A proline set in a helix, with glutamates on either side of it, marked the binding site on this target, a YCII-related domain-containing protein from Streptococcus. The binder was an antibody Fv. All complexes were modeled, so both the structures and the binding outcomes were predictions rather than measurements.

Target sequence: MNDNAKKMAEKPIETNAFLISTQLKNVEISPEILEKEYEVSNRWHEEGLIENLFARVENDALGGGILVMRVKTLEEAEARMSELPLAPYFEKIDYEAIDKIY

Starting binder: VH: QVQLVESGGGVVQPGGSLRLSCAASGFVFDFSDMHWVRQVPGKGLEWVAIIEMQGGEKYYADSVQGRFTISRDNSKKTLFLRMNSLRAEDTAVYYCAKSLIFYKIFFYWGQGTLVTVSS VL: DIQMTQSPSTLSASVGDRVTITCRASQGISNKLAWYQQKPGKAPKLLIYKAKYLLSGVPSRFSGSGSGTEFTLTITSLQPEDFATYYCQQYYSLYTFGQGTKVEIK

Numbering ran sequentially along each chain. The site comprised a helical face of the target (P31, E32, L34, E35, Y38, E39, N42), the loop before it (E28, I29, S30), and a patch of strand and loop (A55, V57, D60, A61, L62). Each variant was made from, and compared with, the best design so far, termed the incumbent.

## Variant 1

The heavy chain received G to E at position 26 and F to M at 31, and the light chain L to M at 55. Heavy-chain G26 had no stable contact, heavy-chain F31 lay against target N42, and light-chain L55 against target P31. As a result of these substitutions, predicted affinity rose, and the variant became the incumbent.

Heavy-chain M31 kept the N42 contact and added packing and a backbone hydrogen bond with target Y38. Light-chain M55 stayed on P31, and heavy-chain E26 found no steady partner. A flexible methionine may have fitted beside Y38 more easily than a rigid ring, though its effect was not isolated.

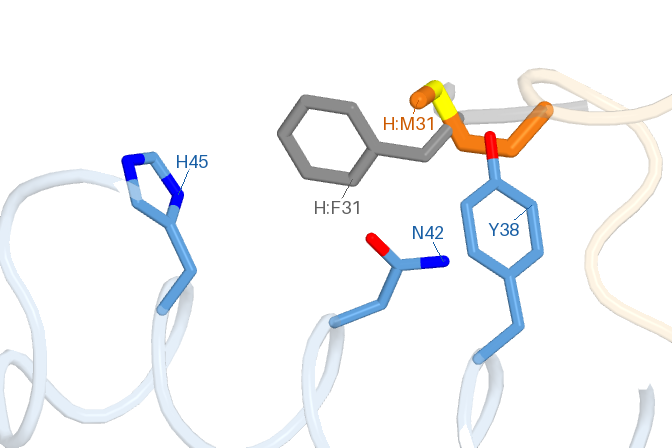
Heavy-chain F to M at position 31 is shown with target Y38, N42 and H45, with the old side chain gray, the new one orange and target residues blue. Throughout, dashed lines are the polar contacts of just the one model drawn; the text follows the consensus of the predictions, so the two can differ.

## Variant 2

Four heavy-chain substitutions were combined: D to H at position 30, M to L at 31, L to M at 100 and I to F at 105. Binder D30 and I105 lacked stable contacts, M31 met target Y38 and N42, and L100 met target P31 and E35. Given these changes, the binder was expected to bind better, and all four were carried forward.

Heavy-chain H30 hydrogen-bonded to N42, M100 moved onto target L34 and Y38, and F105 covered P31. Heavy-chain L31 kept only N42, and I101 lost its contacts. The gain plausibly came from burying nonpolar surface and removing a carboxylate near an acidic helix.

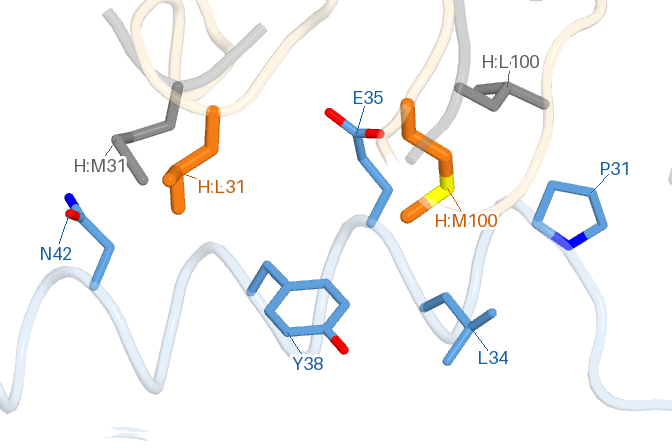
Heavy-chain L to M at position 100 and M to L at 31 are shown with target P31, L34, E35, Y38 and N42.

## Variant 3

The substitutions were heavy-chain E to A at position 26 and L to M at 31, with light-chain Y to G at 53. The old residues grazed target E39, contacted N42 and rested on E28, respectively. Bearing these substitutions, the binder was predicted to bind less strongly and was set aside.

Heavy-chain M31 regained its interactions with target Y38, but heavy-chain A26 and light-chain G53 made no stable contact, and light-chain K50 stopped packing against target E28. Loss of cover around E28 may have outweighed the gains elsewhere.

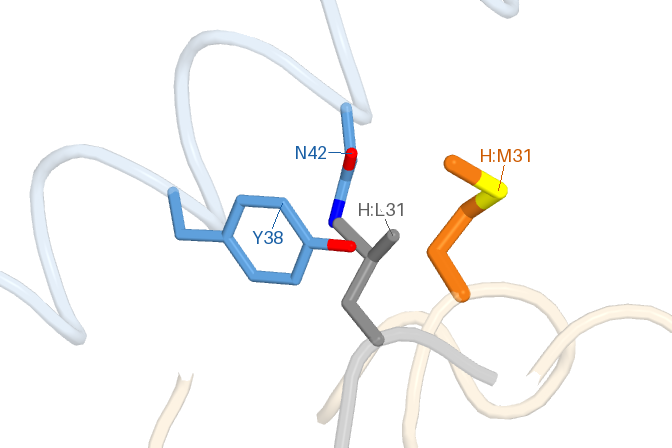
Heavy-chain L to M at position 31 is shown with target Y38 and N42.

## Variant 4

Three tyrosines were replaced: heavy-chain Y to L at position 103, and light-chain Y to S at 49 and Y to R at 53. Heavy-chain Y103 had hydrogen-bonded to target E28 and the I29 backbone while touching P31 and L34. Both light-chain tyrosines contacted E28, with Y49 also hydrogen-bonding to it and touching P31. These changes in CDR-H3, the light-chain framework and CDR-L2 greatly weakened predicted binding and were discarded.

The binder could no longer be placed reliably. Tyrosine offers both a flat packing surface and a hydroxyl, a combination that probably suited a proline beside a polar loop and that none of the replacements supplied.

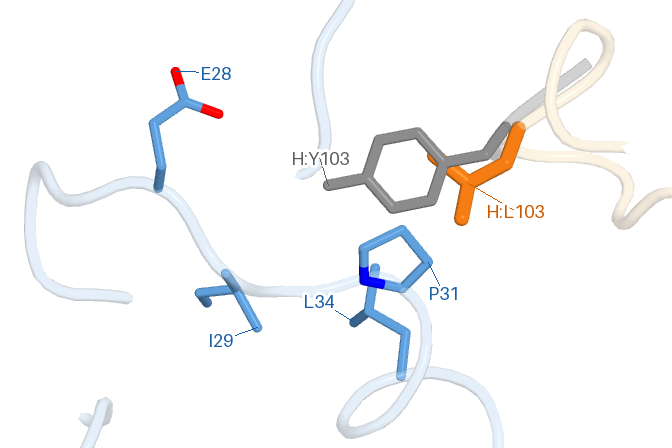
Heavy-chain Y to L at position 103 is shown with target E28, I29, P31 and L34.

## Variant 5

The sole substitution was heavy-chain E to H at position 26, where the glutamate only brushed target E39. Modeling suggested that the binder retained about the same affinity, and the incumbent stood.

The histidine was equally marginal, and heavy-chain M100 added a contact with target E35. Position 26 apparently lay too far out for this change of charge to matter.

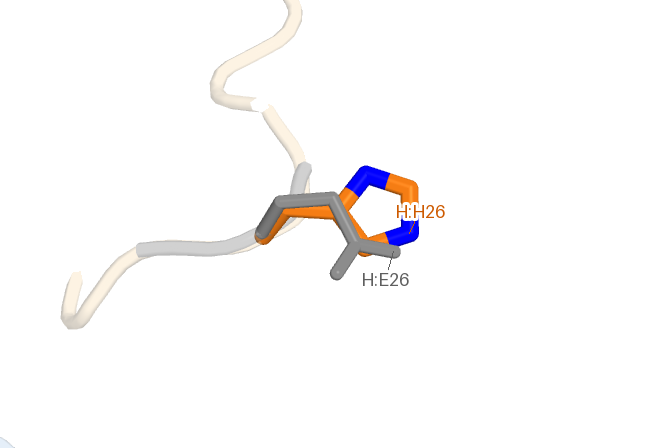
Heavy-chain E to H at position 26 is shown, with no target residue near enough to be drawn.

## Variant 6

Heavy-chain S to L at position 32 replaced a serine in slight contact with target E35. As a result, the binder gained predicted affinity, and this variant became the incumbent.

The leucine itself still only skimmed E35. Neighboring heavy-chain L31 now packed against target Y38, while heavy-chain E26 approached the like charges of target E35 and E39. The benefit was therefore probably indirect, perhaps through a shift in CDR-H1.

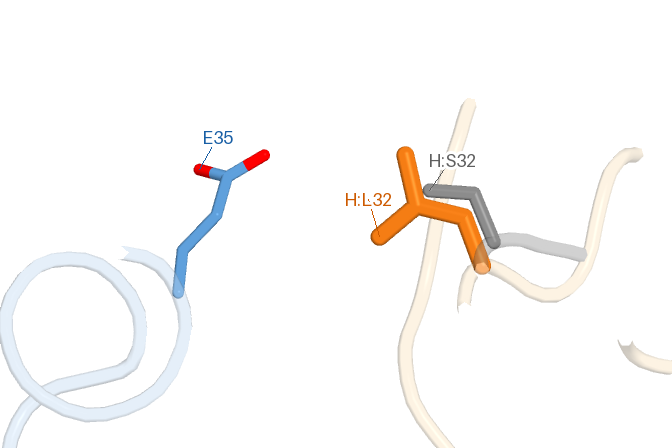
Heavy-chain S to L at position 32 is shown with target E35.

## Variant 7

The heavy chain received V to M at position 28, F to K at 102 and F to Q at 105, and the light chain Y to H at 49. Heavy-chain V28 had lain along target Y38, E39 and N42, F102 against A55, V57, A61 and L62, and F105 against P31. Light-chain Y49 engaged target E28 and P31. With these changes the binder was expected to bind far worse, and none was kept.

No dependable binding geometry emerged. Placing a charged lysine against the hydrophobic patch was a likely cause, although cover over P31 was altered at the same time.

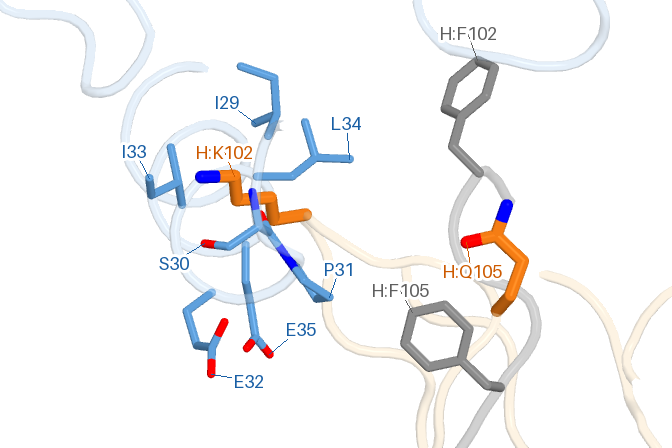
Heavy-chain F to K at position 102 and F to Q at 105 are shown on the earlier design's pose, with target residues I29 through E35.

## Variant 8

The heavy-chain substitutions were L to G at position 31, L to I at 32 and F to Y at 105. The old residues contacted target Y38, grazed E35 and covered P31, respectively. Bearing them, the variant was predicted to bind much less strongly and was dropped.

Heavy-chain Y105 still covered P31, but G31 scarcely reached Y38 and I32 had no steady partner. Heavy-chain V28, M100 and F102 each lost some packing. Removing the side chain at position 31 may have loosened the fit along the helix.

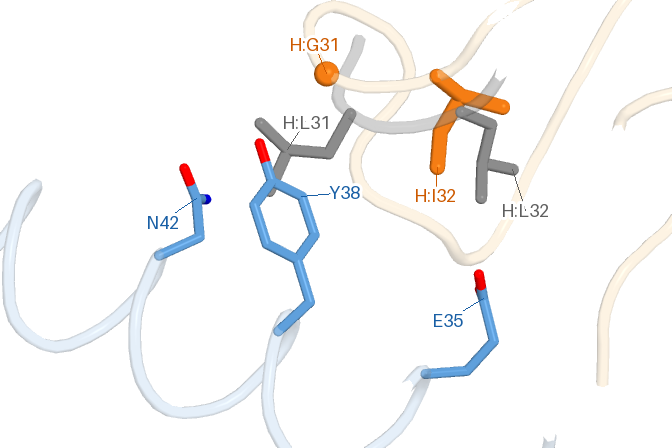
Heavy-chain L to G at position 31 and L to I at 32 are shown with target E35, Y38 and N42.

## Variant 9

This variant combined heavy-chain E to G at position 26 and H to D at 30 with light-chain Y to H at 53. Heavy-chain E26 had sat near target E35 and E39, heavy-chain H30 hydrogen-bonded to N42, and light-chain Y53 rested on E28. These CDR-H1 and CDR-L2 changes sharply weakened modeled binding, and the incumbent remained.

Heavy-chain G26 brushed E39 and light-chain H53 kept the E28 contact, but heavy-chain D30 lost the hydrogen bond. Heavy-chain V28, M100 and F102 also lost some packing. Exchanging a hydrogen-bonding histidine for an acid plausibly cost more than removing E26 saved.

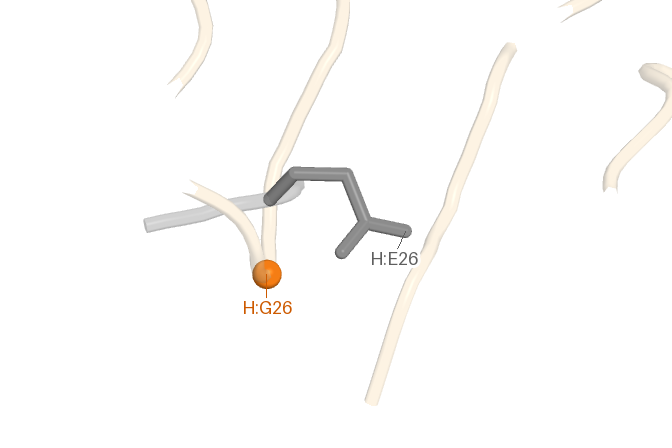
Heavy-chain E to G at position 26 is shown with the old binder laid onto the new pose and no target residue within drawing distance.

## Variant 10

The heavy chain received L to S at position 32, I to K at 101 and F to L at 107. All three old residues made only glancing contacts, with target E35, Y38, and P31 and E35, respectively. Modeling suggested that the binder gained affinity, and the variant became the incumbent.

Heavy-chain L107 settled against P31, whereas S32 and K101 had no stable contacts, and heavy-chain E26 moved away from the target glutamates. Closer packing and a more positive charge facing an acidic site may both have helped. Leucine at position 32 was evidently dispensable in this setting.

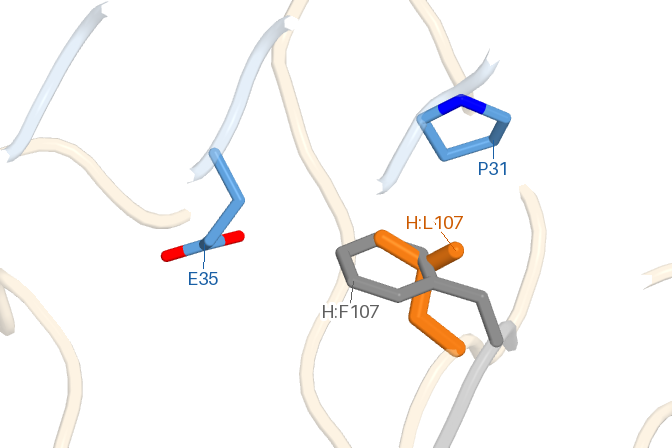
Heavy-chain F to L at position 107 is shown with target P31 and E35.

## Variant 11

The substitutions were heavy-chain F to R at position 27, L to F at 31 and K to N at 98, with light-chain K to H at 50. Heavy-chain F27 had grazed target E35 and L31 contacted Y38, while heavy-chain K98 and light-chain K50 formed salt bridges to E35 and E28, respectively. As a result of these changes, much predicted affinity was lost, and the variant was rejected.

Heavy-chain R27 formed a new salt bridge to E35, and F31 touched target Y38 and N42. However, heavy-chain N98 made no steady contact, light-chain H50 offered E28 only a hydrogen bond, and light-chain Y49 lost its own bond to E28. The new ion pair seemingly could not replace the original lysines.

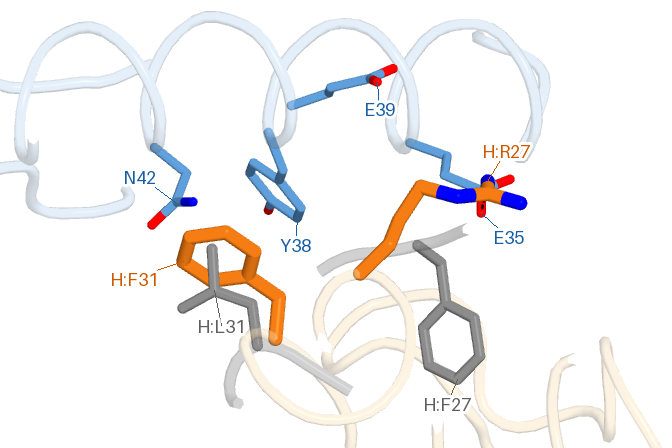
Heavy-chain F to R at position 27 and L to F at 31 are shown with target E35, Y38, E39 and N42.

## Variant 12

Heavy-chain Y to K at position 103 was paired with light-chain Y to R at 49 and S to Q at 56. The tyrosines had shared target P31 and hydrogen-bonded to the I29 backbone and E28, respectively, while the serine skimmed E32. Given these substitutions, the binder was expected to bind far worse, so the incumbent stood.

Modeling yielded no trustworthy complex. Although the site was acidic, positive charge apparently did not substitute for the aromatic rings around P31.

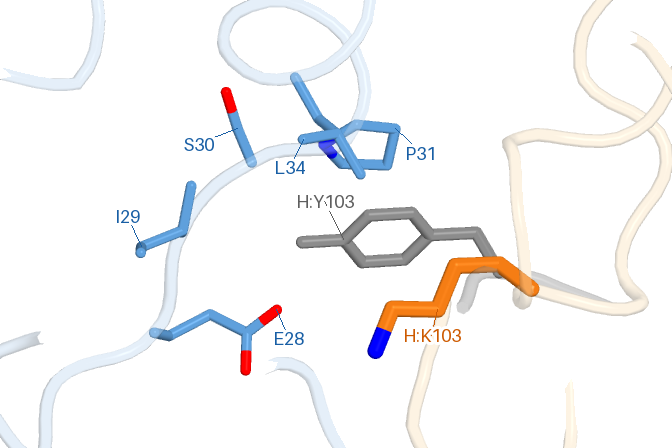
Heavy-chain Y to K at position 103 is shown on the earlier design's pose, with target E28, I29, S30, P31 and L34.

## Variant 13

The heavy chain received L to D at position 107 and Y to S at 108, and the light chain Y to W at 53. The old residues lay against target P31, brushed E32 and rested on E28, respectively. Bearing these substitutions, the binder had lower predicted affinity and was not retained.

Light-chain W53 preserved the E28 contact, and heavy-chain S108 had no steady partner. Heavy-chain D107 gave up P31 and sat near target E35, so lost packing and charge repulsion offered a likely explanation.

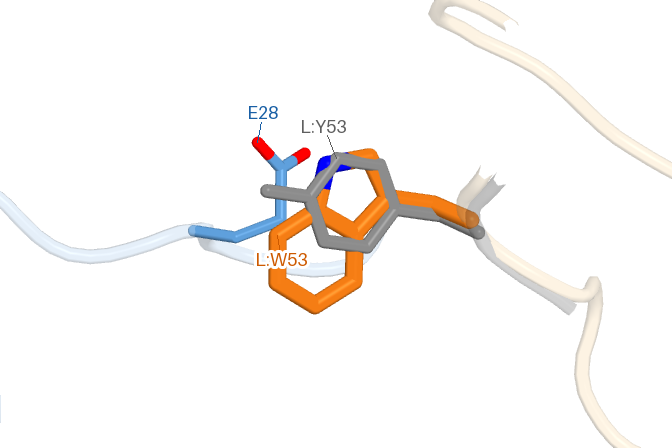
Light-chain Y to W at position 53 is shown with target E28.

## Variant 14

Four heavy-chain substitutions were made: E to G at position 26, L to F at 31, G to R at 56 and M to L at 100. Binder E26 had grazed target E39, L31 contacted Y38, G56 had no stable contact, and M100 spanned L34 and Y38. Together, these changes across the heavy-chain CDRs weakened predicted binding and were not adopted.

Heavy-chain G26 remained marginal, R56 found no partner, and F31 added target N42. Heavy-chain L100 traded target L34 for E35, perhaps a poorer match for a branched nonpolar side chain. The contacts did not clearly explain the loss.

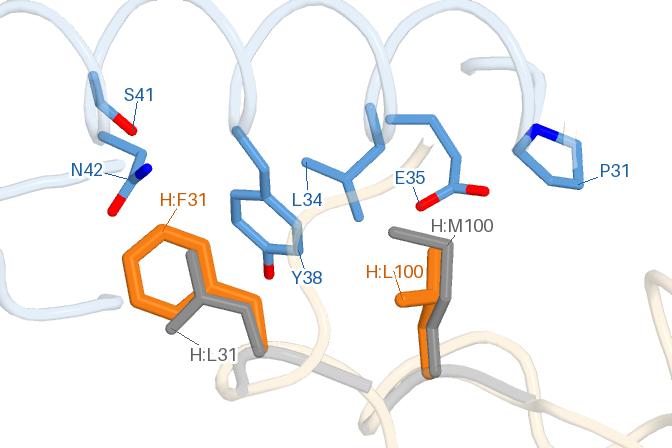
Heavy-chain M to L at position 100 and L to F at 31 are shown with target P31, L34, E35, Y38, S41 and N42.

## Variant 15

This variant carried heavy-chain Y to F at position 108, with light-chain Y to G at 53 and S to R at 56. Heavy-chain Y108 and light-chain S56 had brushed target E32, and light-chain Y53 rested on E28. Modeling suggested a large loss of affinity, and the incumbent was kept.

Heavy-chain F108 and light-chain G53 lacked stable contacts. Light-chain R56 made a backbone hydrogen bond with E32 but approached the like charge of target K36. As in variant 3, light-chain K50 lost its packing against E28, and here heavy-chain F102 also left target V57 and A61. Repulsion and reduced packing probably both contributed.

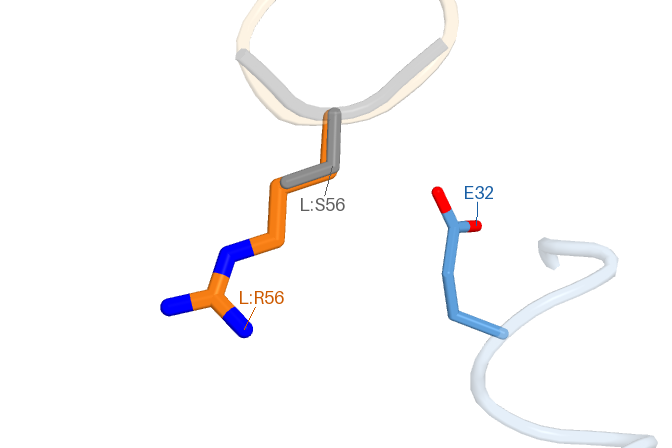
Light-chain S to R at position 56 is shown with target E32.

## Variant 16

The substitutions were heavy-chain F to M at position 27 and Y to H at 103, with light-chain Y to P at 49. Heavy-chain F27 had skimmed target E35, heavy-chain Y103 engaged I29, P31 and L34, and light-chain Y49 engaged E28 and P31. As a result of these changes, predicted affinity fell steeply, and the variant was discarded.

Heavy-chain H103 still touched P31 and L34 but lost the hydrogen bond to the I29 backbone. Heavy-chain M27 and light-chain P49 made no steady contact. A smaller ring at heavy-chain 103 apparently could not hold the target loop once light-chain Y49 was also gone.

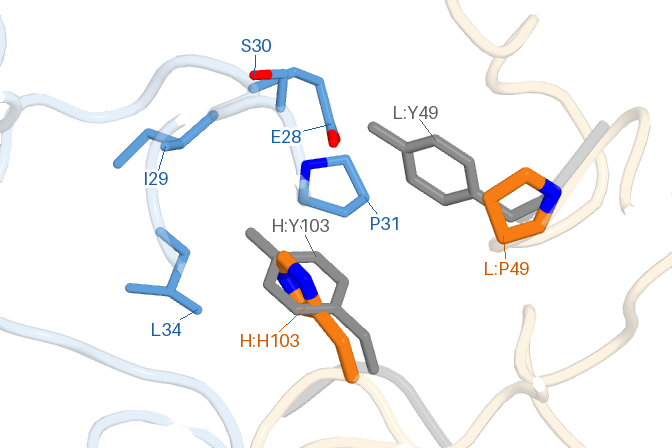
Heavy-chain Y to H at position 103 and light-chain Y to P at 49 are shown with target E28, I29, S30, P31 and L34.

## Final design and preferences of the site

Variant 10 was the best design overall, with a confidently modeled interface and far stronger predicted binding than the starting antibody. It differed from the start by heavy-chain E26, H30, L31, M100, K101, F105 and L107 and light-chain M55.

Final binder: VH: QVQLVESGGGVVQPGGSLRLSCAASEFVFHLSDMHWVRQVPGKGLEWVAIIEMQGGEKYYADSVQGRFTISRDNSKKTLFLRMNSLRAEDTAVYYCAKSMKFYKFFLYWGQGTLVTVSS VL: DIQMTQSPSTLSASVGDRVTITCRASQGISNKLAWYQQKPGKAPKLLIYKAKYLMSGVPSRFSGSGSGTEFTLTITSLQPEDFATYYCQQYYSLYTFGQGTKVEIK

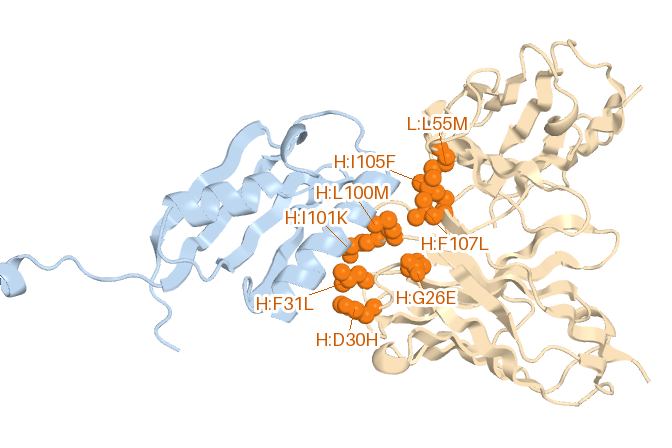
The whole final complex is shown with the target pale blue, the binder pale orange and side chains that differ from the start as orange spheres.

The predictions favored a nonpolar and aromatic enclosure around target P31, formed by heavy-chain Y103, F105 and L107 and light-chain Y49 and M55. The two tyrosines also hydrogen-bonded to the adjoining loop, and every variant replacing either was predicted to bind far worse, although neither was changed alone. Heavy-chain F102 supplied a large hydrophobe for target L34, A55, V57, A61 and L62. Farther along the helix, the favored arrangement placed heavy-chain M100 across L34 and Y38, an aliphatic residue at 31 against Y38, V28 beside E39 and N42, and a hydrogen-bonding H30 at N42.

Around this core, the models favored lysines at heavy-chain 98 and light-chain 50, paired with target E35 and E28, and the ring of light-chain Y53 against E28. Judging mostly from combined substitutions, they disfavored acids at heavy-chain 30 or 107, glycine at heavy-chain 31 or light-chain 53, and arginine near target K36. Positive charge appeared to suit this acidic site only when the aromatic contacts were left intact.